Side-chain replacements in a nanobody against a Rhizobium phage tail assembly chaperone

The starting design was a 118-residue nanobody modelled against a largely helical, tryptophan-rich surface of a phage tail assembly chaperone from Rhizobium. All structures and binding effects were computed, not measured.

Target sequence: MPEEAEPQGWDGYLWRAWNALKFDRNYPGMGGETPISYTAYARYADDHGIRGEEFEFFLKMMQAIDDEWLSWRAEQRRREEEASKNRRNA

Starting design: QVQLQESGGGLVQAGGSLRLSCAASAADVLVVVMGWYRQAPGKERAAAAAAVGDLTYTAADSVKGRFTISRDNAKNTVYLQMNSLKPEDTAVYYCAAWVISRGTAIYWGQGTQVTVSS

Here is the predicted structure of the unmutated complex.
């Protein structure tokens, strides 16, 4: 198995940050999940010595990953709502 | 669960081009990052390029400007366009995918050989 390449390895570097931060968001009772906050990313980066241009890369990649996750979650909620409606109409 | 199917490797003369493809077959999961690593004989695997949605990244200075990654998100397929190939680009190229479902996992393809002759 290929090993994680630090710090350029996207499969370990960003993966560890995602697993650390993925719950640092709100789960509103009447809506979907919110993005991981800038403050959470900044604190993680500070704790791990990620600064300057490396932080700009880190933030850009992490927000892109989170955007994909949020979109996927929204689609899942839409599908679940349609499935529930179809069961009631059957 | 997730299967990665790579294609497009082979033998090419220096200065030539190749296009690698990798398709992820998956249901009820998010394929959030797809990309390429390469491993040359006697060397460690190194990241080459990655795509997250429409955002792309090329990791090594030695391939900047020559390699371009693109992704068809509807098909969960990533492409690596390799131009101006050099003998030092000879390596096994591995597709990798970062997948999210209940948890997270990284899946690897079997690898495709790229050989650049001088």
């Amino acid at each position: 198995m290929p090993e994680e390449a630090e710090p350029q390895g996207w499969d370990g570097y960003l993966w560890r940050a995602w697993n650390a931060l993925k719950f640092d968001r709100n789960y509103p009772g009447m809506g979907g999940e919110t993005p991981i906050s800038y403050t959470a990313y900044a604190r993680y980066a500070d704790d791990h010595g990620i600064r300057g241009e490396e932080f700009e890369f880190f933030l850009k990649m992490m927000q892109a990953i989170d955007d994909e996750w949020l979109s996927w979650r929204a689609e899942q909620r839409r599908r679940e709502e349609e499935a529930s409606k179809n069961r009631r109409n059957a | 669960q997730v299967q990665l199917q790579e294609s497009g490797g082979g033998l090419v003369q220096a200065g030539g081009s190749l296009r690698l493809s990798c398709a992820a077959s998956a249901a009820d999961v998010l394929v959030v990052v797809m990309g390429w690593y390469r491993q040359a004989p006697g060397k460690e695997r190194a990241a080459a390029a990655a795509a997250v949605g429409d955002l792309t990244y090329t990791a090594a200075d030695s391939v900047k400007g020559r390699f371009t990654i693109s992704r068809d998100n509807a098909k969960n397929t990533v492409y690596l366009q390799m131009n101006s190939l050099k003998p030092e680009d000879t390596a096994v190229y591995y597709c990798a995918a970062w997948v999210i479902s209940r948890g997270t996992a990284i899946y690897w393809g079997q690898g495709t050989q790229v050989t650049v002759s001088s």

Numbering is sequential along each chain, not by an antibody scheme. In CDR1, L30 lay against target E68, W69 and W72, while CDR2 covered the target helix from F57 to I65. Framework Y37 met target W10 and D11, and CDR3 residues W98, I100, T104 and I106 gathered around target W15 and W18. This nanobody served as the first working design.

1. L30F and V32L in CDR1, with L55E in CDR2, greatly reduced predicted binding. F30 lacked the leucine's contact with target W69, while L32 kept the valine's partners. E55 formed a salt bridge with target K60 but left target M61, so the new charge pair may not have repaid the lost nonpolar packing.

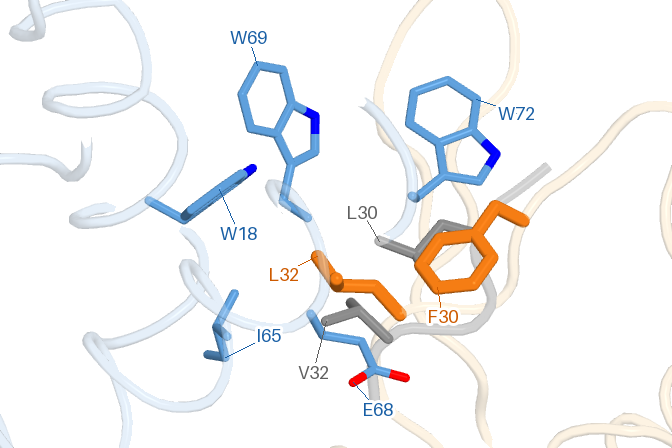
V32L and L30F are shown near target I65, E68, W69 and W72, with old side chains gray, new ones orange and target residues blue. Throughout, dashed lines are the polar contacts of just the one model drawn; a bond that most other predictions lack is treated as absent in the text.

2. With L30T in CDR1 and S101R in CDR3, predicted affinity was much lower. No reliable binding geometry emerged, leaving the new contacts unknown. S101 had only grazed target W72, whereas L30 had packed against target W69 and W72, a role that smaller, polar threonine may fill poorly.

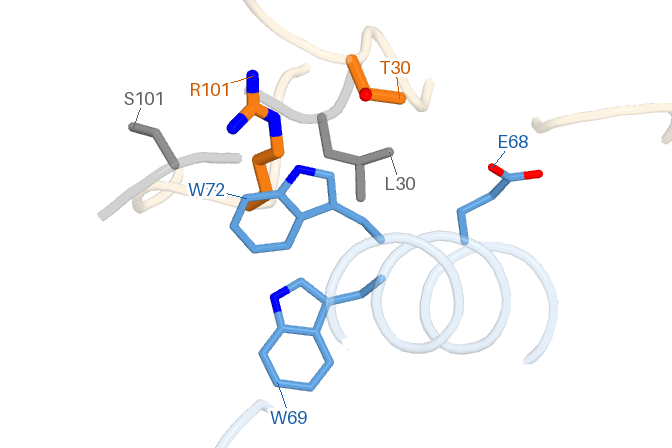
L30T and S101R are shown with target E68, W69 and W72.

3. T58I in CDR2, with W98M and T104D in CDR3, improved predicted binding. D104 traded the threonine's contacts with target W15 for a hydrogen bond to target W18 and a salt bridge with target K22. Flexible M98 retained the tryptophan's partners except target L14, and position 58 made no consistent contact before or after. The charge pair plausibly helped, although its effect was not isolated. This variant became the working design.

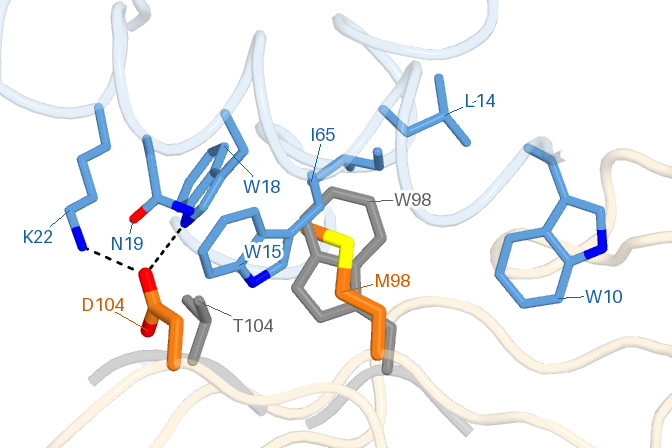
W98M and T104D are shown with target L14, W15, W18 and K22.

4. D28N and V33I in CDR1, with Y57L in CDR2, lowered predicted affinity. The larger I33 lost the valine's packing against target W10, and L57 lost the tyrosine's against target F57. Either loss could have mattered, while position 28 stayed peripheral.

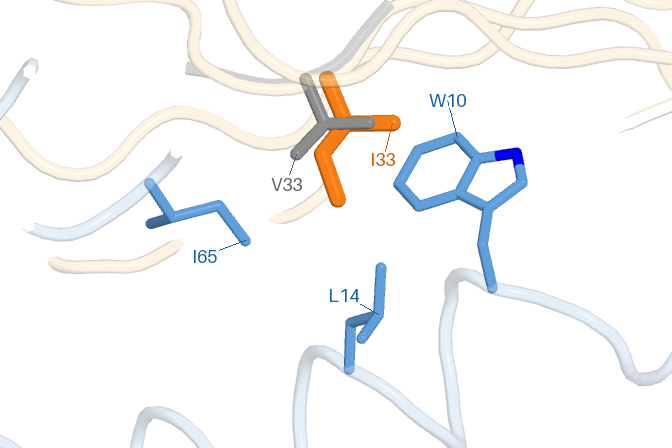
V33I is shown with target W10, L14 and I65.

5. The CDR1 replacements L30W, V32A and G35D reduced predicted binding. W30 hydrogen-bonded to target E68 but left target W69, and the shorter A32 no longer reached target I65. D35 placed a negative charge beside target D11, a likely repulsion, and the nanobody shifted on the target.

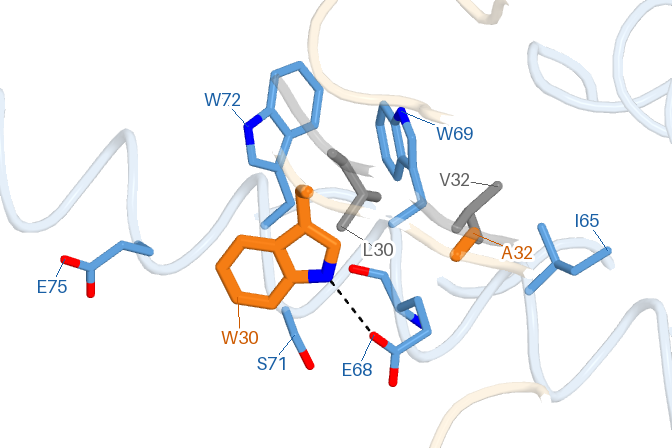
L30W and V32A are shown with target I65, E68, W69 and W72.

6. Predicted affinity was lower with L30N in CDR1 and L55I in CDR2. Polar N30 only brushed target E68 and W72, where leucine had packed. I55 kept target K60 and M61 and added target F57, making position 30 the likelier source of the decline.

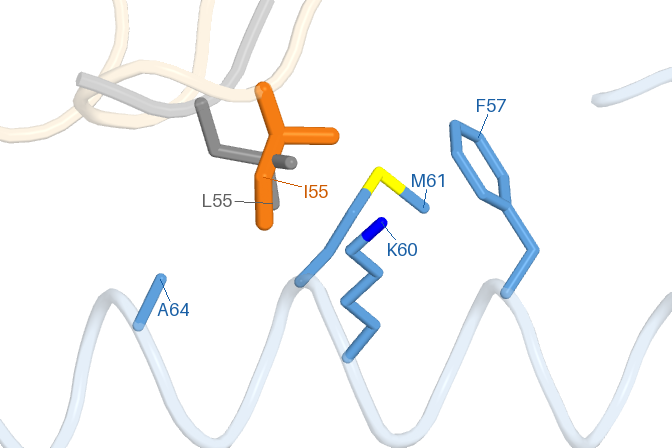
L55I is shown with target F57, K60 and M61.

7. L30F and M34L in CDR1, with M98E in CDR3, sharply reduced predicted binding. The complex could not be modelled with confidence. M98 had rested among target W15, W18 and I65, where burying a carboxylate would probably be costly.

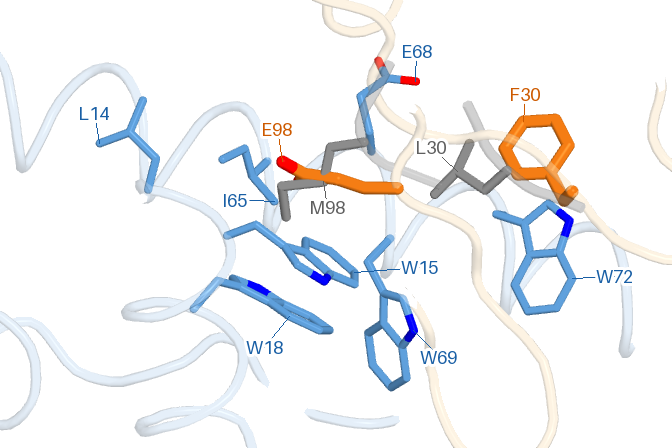
M98E and L30F are shown with target W15, W18, I65 and W72.

8. Combining L30R and V33T in CDR1 gave much lower predicted affinity. R30 formed a salt bridge with target E68 but lost target W69. T33, similar to valine in shape but polar, gave up packing against target W10, L14 and I65. The nanobody moved and its Y37 also lost target W10, suggesting that the salt bridge could not offset the disrupted packing.

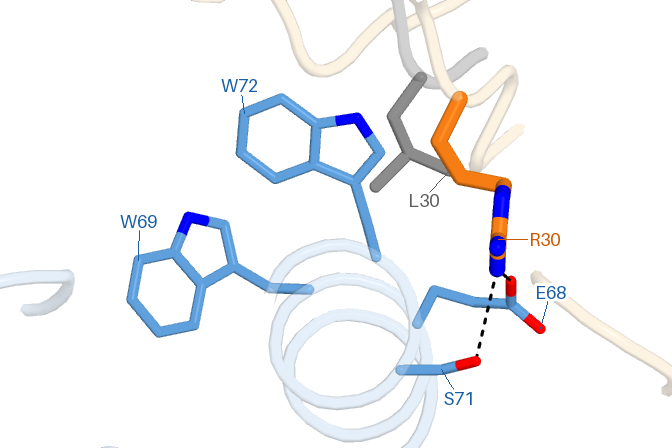
L30R is shown with target E68, W69 and W72.

9. V52W and Y57H in CDR2 reduced predicted binding. W52 hydrogen-bonded to the backbone of target M61 but lost the valine's contacts with target A64 and I65, while H57 stayed on target F57. Binder V32 and M98 also lost contacts, possibly because the bulky indole disturbed the fit.

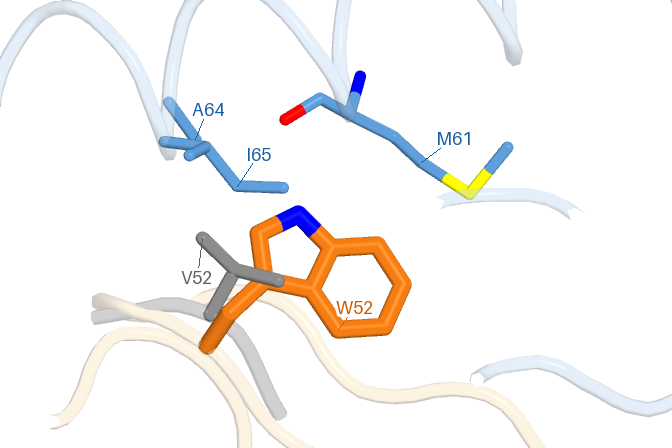
V52W is shown with target M61, A64 and I65.

10. L30I in CDR1, with I100F and D104G in CDR3, left predicted affinity far lower. No dependable placement was obtained. Glycine could not keep the salt bridge to target K22, and phenylalanine may have fitted poorly where I100 had met target W18 and W69.

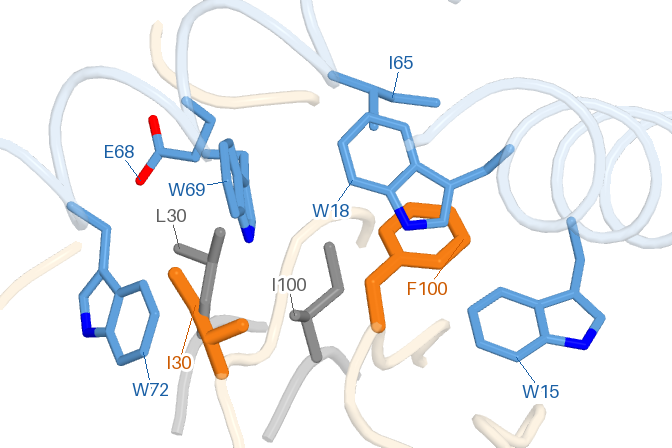
I100F and L30I are shown with target W18, E68, W69 and W72.

11. V32I in CDR1, Y57L in CDR2 and I106S in CDR3 gave higher predicted affinity. The small hydroxyl side chain of S106 hydrogen-bonded to target D11 and W15, where isoleucine had only packed. I32 kept target I65 and exchanged target E68 for W15, while binder M98 moved from target W18 and I65 toward W10 and D11. L57 held target F57, unlike in variant 4, so its contacts depended on context. The hydrogen bonds may have contributed, and all three replacements entered the working design.

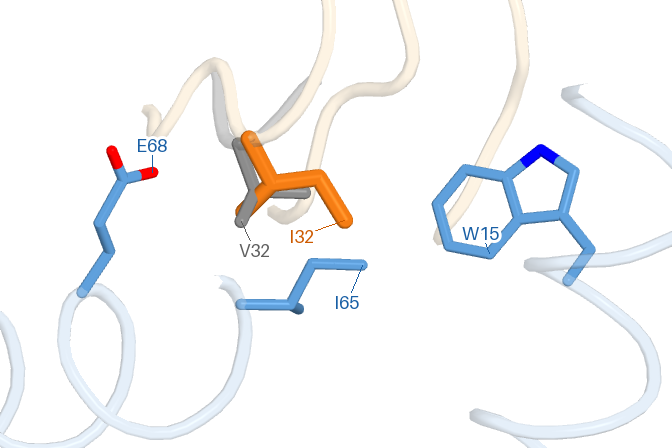
V32I is shown with target W15, I65 and E68.

12. V31I in CDR1 and S101G in CDR3 improved predicted binding. Position 31 still only skimmed target E68, and G101 came into marginal contact with target W72. These contacts did not explain the gain, although binder Y37 acquired a hydrogen bond to the backbone of target Q8. Both replacements were carried forward.

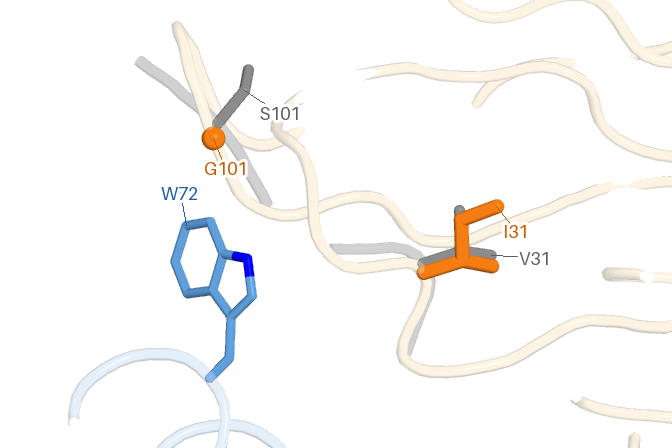
V31I and S101G are shown with target W72.

13. With V52W and G53D in CDR2 and V99F in CDR3, predicted binding was greatly reduced. W52 reached more of the target than valine had, and F99 remained peripheral, but D53 brought a like charge against target E68. That repulsion may have contributed, as may the loss of hydrogen bonds from binder W36 and Y37 to target W10 and Q8.

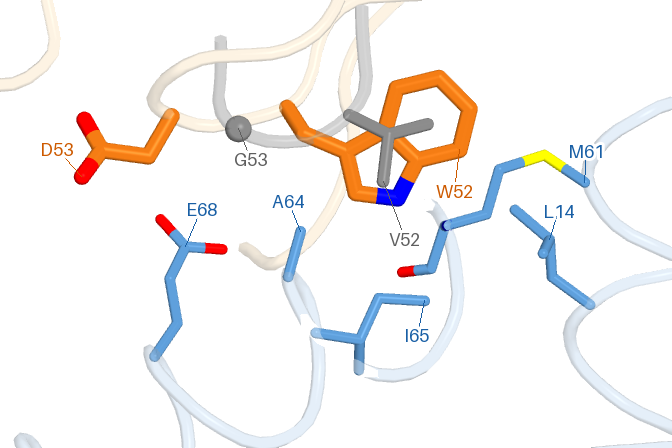
V52W and G53D are shown with target M61, A64, I65 and E68.

14. The CDR3 replacements I100Y and A105V gave much lower predicted affinity. I100 had bridged target W15, W18, W69 and W72, whereas Y100 reached only the last two. Position 105 stayed marginal, suggesting that the flat ring suited this tryptophan cluster less well than a branched aliphatic chain.

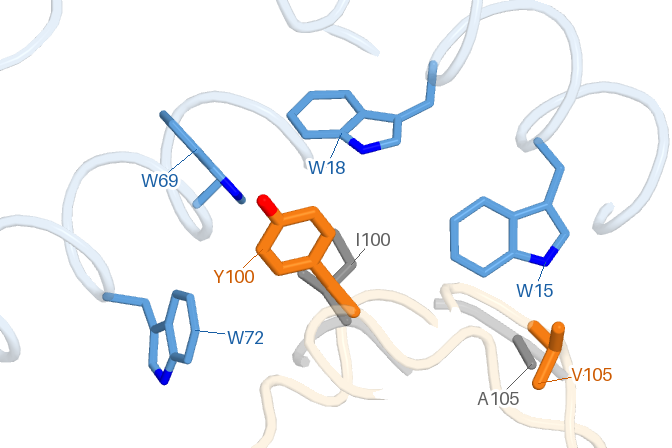
I100Y and A105V are shown with target W15, W18, W69 and W72.

15. I31V and G35S in CDR1 strongly reduced predicted binding. The reversion at 31 left its slight contact unchanged. S35 gained a hydrogen bond to target D11, but the nanobody shifted, and its V33, W36 and Y37 each lost an interaction with target W10. As in variant 5, a side chain at 35 may have displaced the binder.

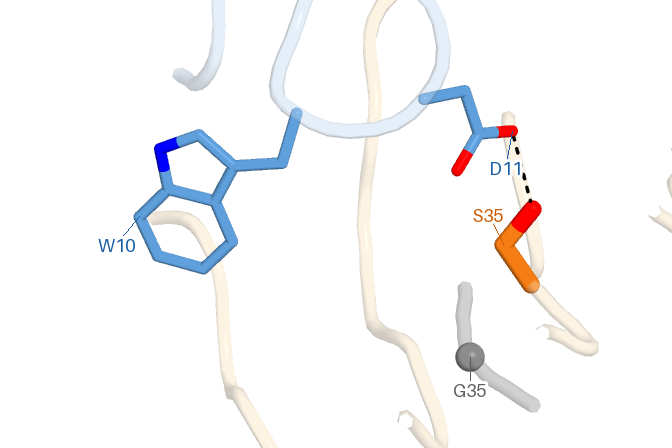
G35S is shown with target W10 and D11.

16. G53K in CDR2, with M98Y and S106Y in CDR3, made predicted affinity far lower. K53 gained packing against target A64 and E68. Y98 hydrogen-bonded to target W15 and N19 but left target W10, D11 and L14, and Y106 lost the serine's hydrogen bonds. Two added rings may have crowded this region.

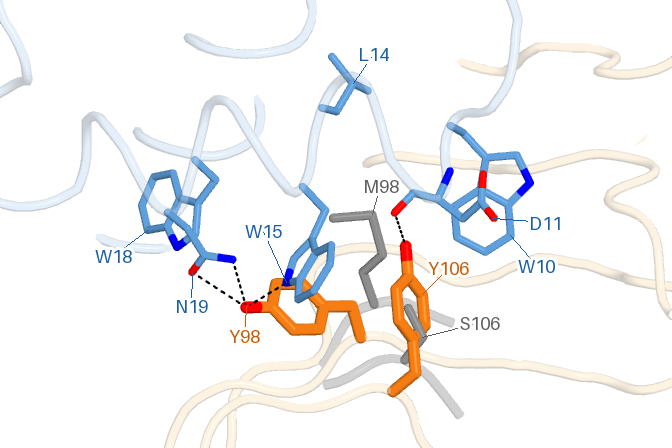
M98Y and S106Y are shown with target W10, D11, W15 and N19.

The best design was variant 12, carrying V31I, V32I, Y57L, T58I, W98M, S101G, T104D and I106S. Its predicted affinity was much higher than that of the starting design, and its interface was modelled with confidence.

Final design: QVQLQESGGGLVQAGGSLRLSCAASAADVLIIVMGWYRQAPGKERAAAAAAVGDLTLIAADSVKGRFTISRDNAKNTVYLQMNSLKPEDTAVYYCAAMVIGRGDASYWGQGTQVTVSS

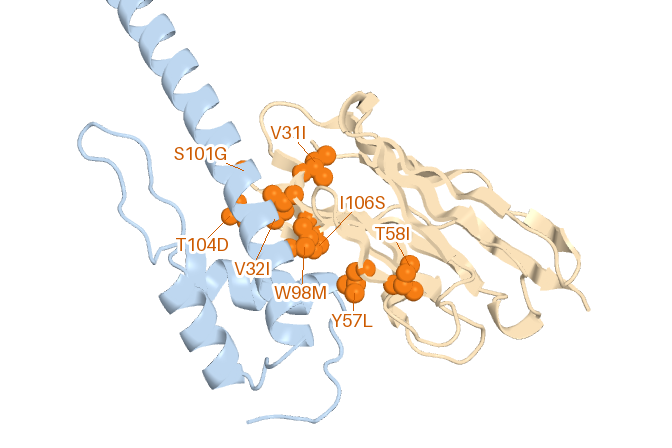
The final complex is shown with the target pale blue, the binder pale orange and side chains differing from the start as orange spheres.

Overall, the predictions favored nonaromatic hydrophobic side chains against this aromatic target: L30 and I100 at the tryptophan cluster, M98 beside target W10 and W15, I32, V33 and V52 around target I65, and L55 and L57 at target F57. They also favored matched polar groups, namely D104 opposite target K22 and S106 beside target D11 and W15, along with undisturbed contacts from framework W36 and Y37 to target W10. They disfavored replacing L30, adding a side chain at 35 or 53, placing aromatic rings at 52, 98 or 100, and bringing acids near target D11 or E68. Because every variant combined replacements, these preferences for individual positions remain inferences.